Fitting an antibody around an arginine-rich loop

An arginine, one of three crowded into a short loop, sat at the heart of this site on a CBS domain-containing protein from Rhodospirillales. The binder was an antibody Fv, numbered here sequentially along each chain. All structures and outcomes below are model predictions, untested in the lab.

Target: MTVVSEVLNRKGHNVASILPSESIRTAARTLTDRRIGALVVCDRRGRLAGILSERDIVRAVAMHGADALDMPVEDLMTRQVKTCRPEDTIKDLMQMMTLRRHRHVPVCNEAGDLAGVISIGDAVKARLDEQAHEVAVLKDLALVR

Starting antibody: VH: DVQLQESGPSLVKPSQTLSLTCSVTGDSVSKNSWSWIRKFPGNRLEYMGYVQVNGKIDYNPSLKSRISITRDTSKNQYYLDLNSVTTEDTATYYCANNYGEYWGQGTLVTVSA VL: DIVLTQSPATLSVTPGNSVSLSCRASQSVSNYLHWYQQKSHESPRLLIKFASQSVSGIPSRFSGSGSGTDFTLSINSVETEDFGMYFCQQDYTESATFGGGTKLEIK

Predicted complex (target, then binder):
Amino acid sequence: MTVVSEVLNRKGHNVASILPSESIRTAARTLTDRRIGALVVCDRRGRLAGILSERDIVRAVAMHGADALDMPVEDLMTRQVKTCRPEDTIKDLMQMMTLRRHRHVPVCNEAGDLAGVISIGDAVKARLDEQAHEVAVLKDLALVR
Amino acid sequence: DVQLQESGPSLVKPSQTLSLTCSVTGDSVSKNSWSWIRKFPGNRLEYMGYVQVNGKIDYNPSLKSRISITRDTSKNQYYLDLNSVTTEDTATYYCANNYGEYWGQGTLVTVSA
Amino acid sequence: DIVLTQSPATLSVTPGNSVSLSCRASQSVSNYLHWYQQKSHESPRLLIKFASQSVSGIPSRFSGSGSGTDFTLSINSVETEDFGMYFCQQDYTESATFGGGTKLEIK
């Protein structure tokens, strides 16, 4: 059963993140440049502070107009972020992500330090790779028998 | 229990590289975050840099041109290299975890000819 | 860089009395302000994190308050082991900085 830490080892531990003190203008540029829908907000020590989505920025512009661009990320981010542990299985994580409609889940240790982020795409790929391996093993057994 | 211990030279000549080791017990270097802090004569503290769990390193901008922080998970150690030292780098150097829940004892490094 | 100005530089107190130590930031640091104690010949010790969050193993007589630019460390009923240096530290922006410290000494 594939665990989250195995997926992080394959994709790398680099995470698209931003400081709580950085501006919404910087956040918007980063989201666009990296072609992603959400940023993890981490303090300078790597602890998870929140998550900021394109939707949060759209909402901020709707409420504050152009003034939103100069607001700090921490004013607009979601602070209650569902996280997972490196030892969680990808199967259980996929079930939680699907049920709760989370497309990105930060991976944190017990102290709250960010170890990485798993997207629904990462989880799907990990499950497809598991199934392909199982098929290969079954084919080998069929050839022996 | 987590314990940190600094080791390295107590005397370094100007223009040389200051190299220090922090040995960690009771925790894994790869599973936590680690920093270097120094205290100058006159009780001024300076944050030098930080390595995150994911390996991302954040250096004090004033030191960025001459500082390097690395870690070795197999030895459970992390390191400070400070290039081109001057007498103004004379300080007590500390390693610490995270927000400083645990600190090493500190090691005095004197830079003089 | 964000400058943290600690006041007073020295504070004399009779054990048993309560004191407040001030840390003022040159610009907002939100609640990313941490307090440390350093006694003579010892390493620093974390007292309070994120302006007001308690730290395991730290006596309850230590408390923190404030946000933005103005922060206070309070020591209720100072004990003789509390004398030493106190530092605030911010890590809100790209350059983490410490204040100059307050020396707490016996009156």

That arginine, target R45, was held by both antibody chains, with target R44 and R47 close by. The light chain also reached target P20, S21 and E74, while the heavy chain extended toward target N109 and D113. Each mutant was built on the best design so far, the reference, and compared with it.

Applied together, light Q89->W and light Y92->M were predicted to be highly detrimental to binding. In CDR-L3, Q89 had hydrogen-bonded to target R45, while Y92 lay against target P20, S21 and E74 and bonded to the latter two. The mutant could not be placed reliably. Both swaps removed polar groups, but their effects could not be separated.

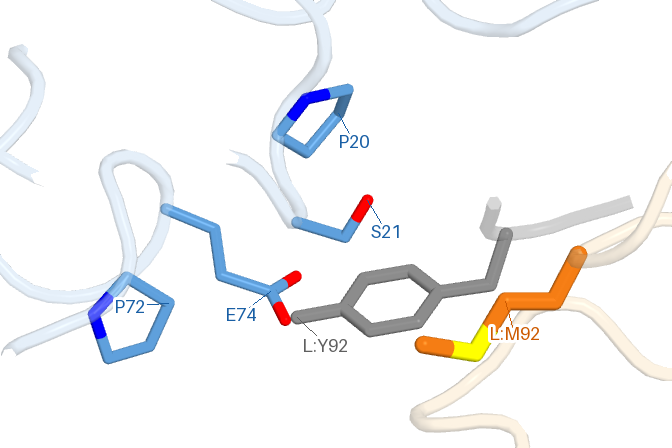
Light Y92->M near target P20, S21, P72 and E74, with the old side chain gray, the new one orange and target residues blue. Dashes in these pictures mark polar contacts in a single prediction; the description keeps to bonds found in a majority of the models.

The predicted affinity with heavy Y50->R trailed that of the reference. This CDR-H2 tyrosine had rested on target R45 and hydrogen-bonded to its backbone. The arginine's placement was uncertain, but a positive charge beside target R44 and R45 was probably unwelcome.

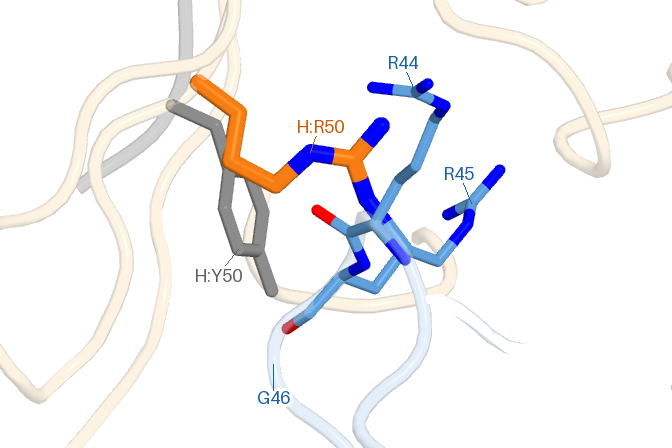
Heavy Y50->R beside target R44, R45 and G46.

As for light S30->V, the antibody was modelled as binding worse. The CDR-L1 serine had hydrogen-bonded to target E74. Valine has no hydroxyl to offer a carboxylate, a likely cause, though no dependable structure emerged.

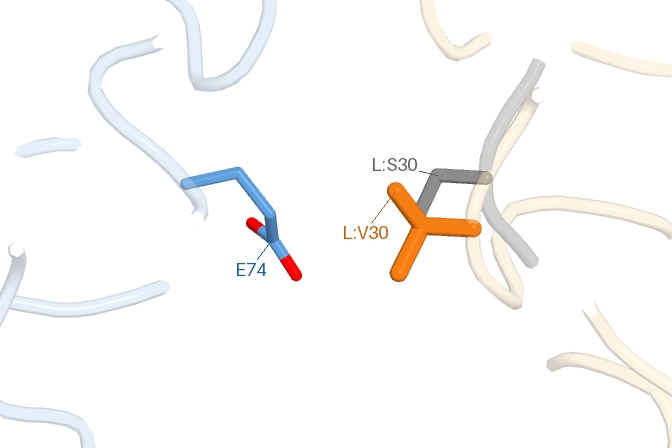
Light S30->V beside target E74.

With heavy S33->K, the predicted complex weakened sharply. This small CDR-H1 residue had only grazed target R45 and D113. The mutant's arrangement was unresolved; lysine may have been too long for the space, or repelled by the arginine.

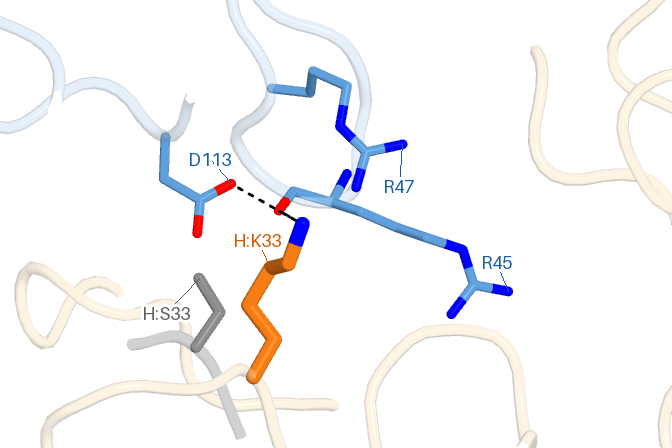
Heavy S33->K near target R45, R47 and D113.

Light Y32->S brought a steep decline in predicted affinity. The CDR-L1 ring had packed against target P20 and D43. The mutant had no trustworthy fit, and serine was presumably too small to cover that surface.

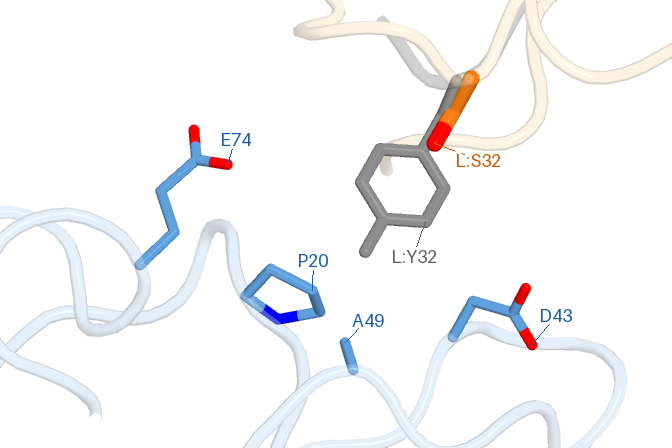
Light Y32->S near target P20, D43, A49 and E74.

Light Y32->L rendered the antibody a far less potent binder in the model, again without a clear placement. Since neither a small hydroxyl nor aliphatic bulk replaced tyrosine, target P20 and D43 seemed to need its flat ring, its reach, or both.

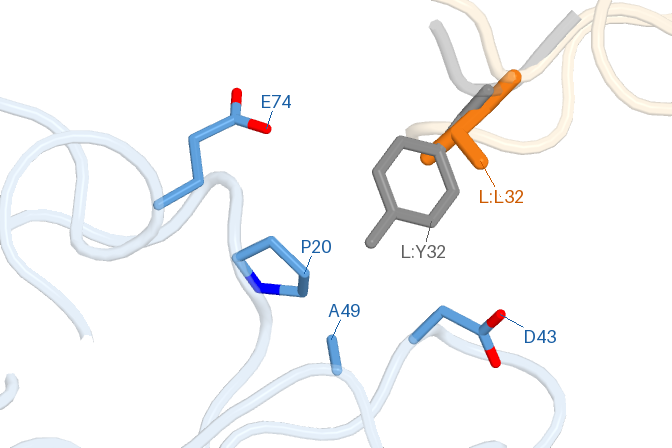
Light Y32->L near target P20, D43, A49 and E74.

Light E94->D was predicted to be roughly neutral for binding. Both residues hydrogen-bonded to target R44 through their own backbone in CDR-L3, which probably made side-chain length unimportant. The reference kept its glutamate.

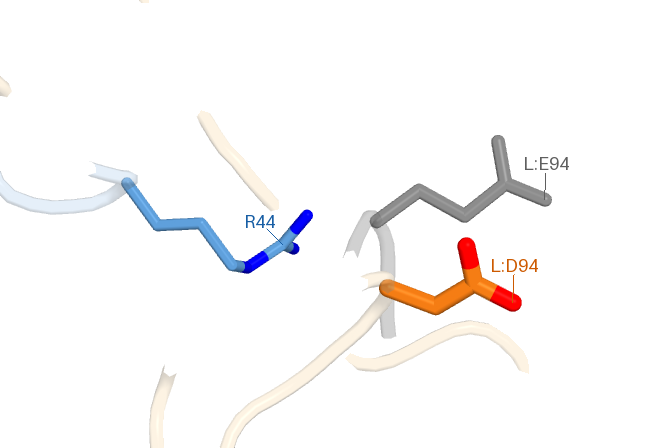
Light E94->D beside target R44.

The computed affinity with light D91->W fell far below the reference. This CDR-L3 aspartate had formed a salt bridge with target R45. Tryptophan removed the charge and added considerable bulk, and either could explain why the mutant found no convincing position.

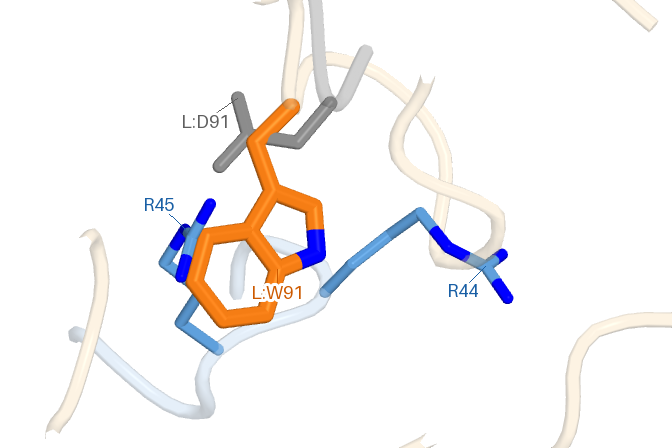
Light D91->W, laid onto the earlier design's pose, beside target R44 and R45.

As for heavy Y99->R combined with light T93->V, the antibody was predicted to bind better, and this became the reference. In CDR-H3, Y99 had hydrogen-bonded to target D43 and packed against target R45 and R47. The arginine instead formed a salt bridge with target D113 and bonded to the backbone of target A111, while lying against A111 and the like-charged R47. Light V93 only brushed target S21 and R44, losing threonine's backbone bond to R44.

Nearby, light F50 gained packing against target R47 and light D91 against target R45, while heavy Y50 and Q52 lost their hold on R45. The new salt bridge was a plausible benefit, but neither swap was tested alone.

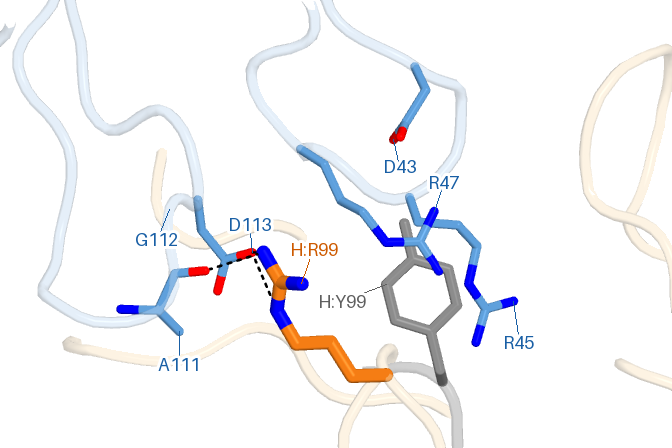
Heavy Y99->R among target D43, R45, R47, A111, G112 and D113.

Owing to heavy Q52->L, the modelled complex strengthened, and the swap was kept. By then, this CDR-H2 glutamine packed only against target G46. Leucine covered target R45 as well, and heavy N98 gained a hydrogen bond to the R45 backbone. A nonpolar side chain probably suited a spot where the amide no longer had a bonding partner.

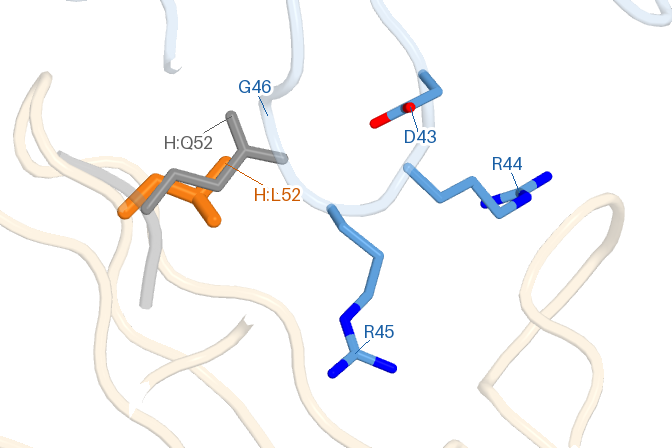
Heavy Q52->L near target D43, R44, R45 and G46.

Heavy R99->Q together with light S30->R produced a large drop in predicted affinity. Glutamine could not keep the salt bridge to target D113, and light position 30 lost the serine that bonded to target E74. Arginine might in principle pair with that glutamate, but no reliable structure was obtained, and either swap could have been responsible.

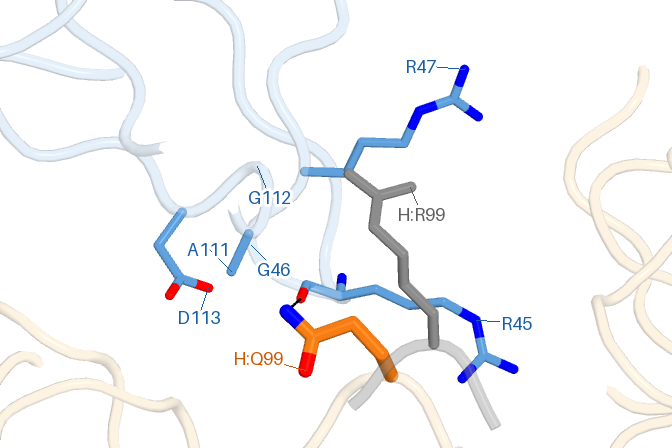
Heavy R99->Q near target R45, G46, R47, A111, G112 and D113.

Light V93->I made the antibody a less potent binder in the prediction. Both CDR-L3 residues made only glancing contact with target S21 and R44, but light D91 lost a salt bridge it had acquired with target R47. The extra carbon may have nudged the loop; its own contacts offered no explanation.

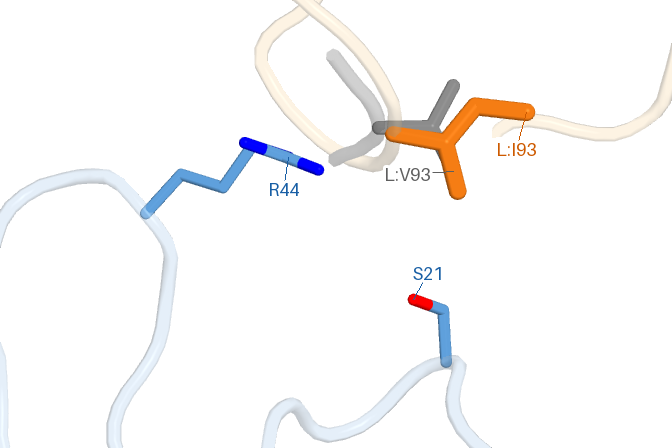
Light V93->I near target S21 and R44.

Applied to the reference, light D91->S was predicted to be very damaging to binding. The aspartate had packed against target R45 and formed salt bridges with both R45 and R47, and the mutant could not be positioned with confidence. With small serine faring as poorly as large tryptophan had, the missing negative charge was the likeliest common cause.

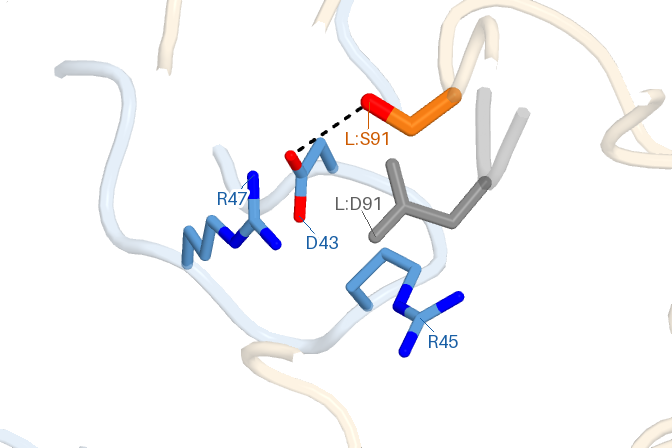
Light D91->S near target D43, R45 and R47.

The affinity predicted for heavy N54->I exceeded that of the reference, which it replaced. The CDR-H2 asparagine had packed only against target A115, whereas isoleucine also reached target V15 and L114, a nonpolar patch that likely favored hydrocarbon over an amide. Heavy N98 traded its bond to the target R45 backbone for one to the R44 backbone. Heavy R99 gained a backbone bond to target R45 and escaped the charge of target R47, which now bonded to light Y32. Heavy Y47 lost its packing against R45.

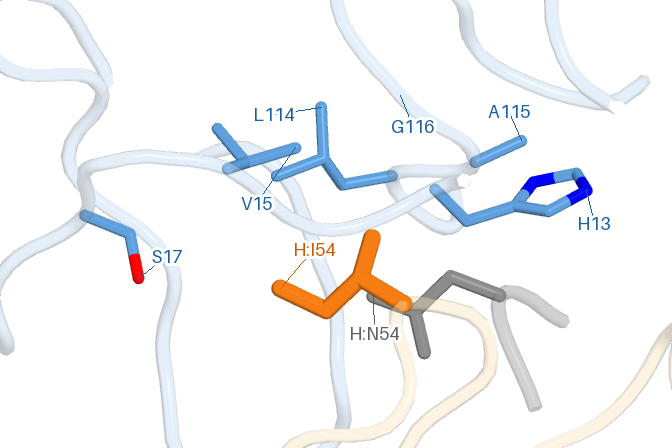
Heavy N54->I near target H13, V15, S17, L114, A115 and G116.

As for heavy N98->T, the antibody was again computed to bind better, and the swap was carried forward. The CDR-H3 asparagine had bonded to the target R44 backbone and, through its own backbone, to target R45. Threonine bonded to the R45 backbone instead and kept the packing against that residue, while light Q89 lost its bond to it. These contacts did not clearly explain the gain.

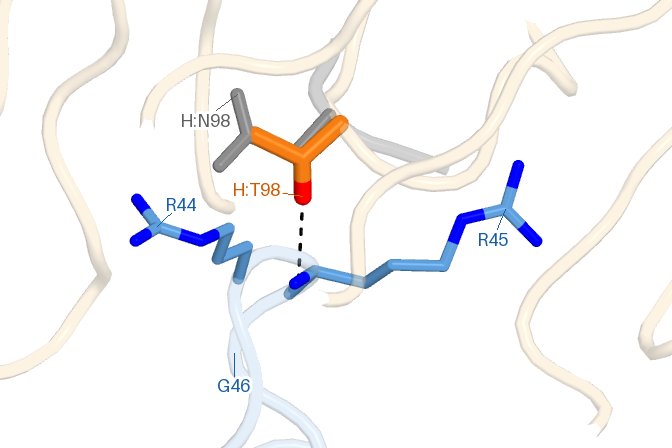
Heavy N98->T beside target R44, R45 and G46.

That mutant was the best overall, combining heavy Q52->L, N54->I, N98->T and Y99->R with light T93->V. It had a confidently modelled interface and was predicted to bind far better than the starting antibody.

Final antibody: VH: DVQLQESGPSLVKPSQTLSLTCSVTGDSVSKNSWSWIRKFPGNRLEYMGYVLVIGKIDYNPSLKSRISITRDTSKNQYYLDLNSVTTEDTATYYCANTRGEYWGQGTLVTVSA VL: DIVLTQSPATLSVTPGNSVSLSCRASQSVSNYLHWYQQKSHESPRLLIKFASQSVSGIPSRFSGSGSGTDFTLSINSVETEDFGMYFCQQDYVESATFGGGTKLEIK

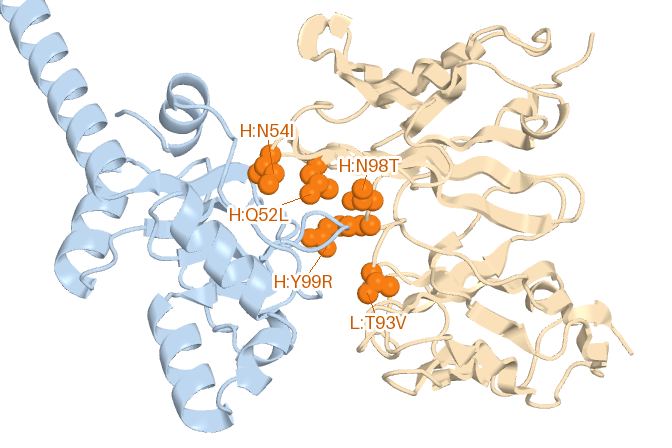
The final complex, with the target pale blue, the antibody pale orange and side chains that differ from the start as orange spheres.

The predictions favored meeting the target's arginine loop with acids and close packing: aspartate at light 91 for R45, threonine at heavy 98 against the same residue, and leucine at heavy 52 over G46. Heavy D58 paired with target R44 in both the starting and final designs, though it was never varied. Farther out, they favored isoleucine at heavy 54 for target V15, L114 and A115, tyrosine at light 32 for target P20 and D43, and serine at light 30 for target E74. Arginine at heavy 99, reaching target D113, and tyrosine at light 92 also carried the interface, though neither was tested in isolation.

The swaps to avoid, by these predictions, were those that put positive charge at heavy 33 or 50, removed the acid at light 91 or the ring at light 32, or enlarged light V93 to isoleucine.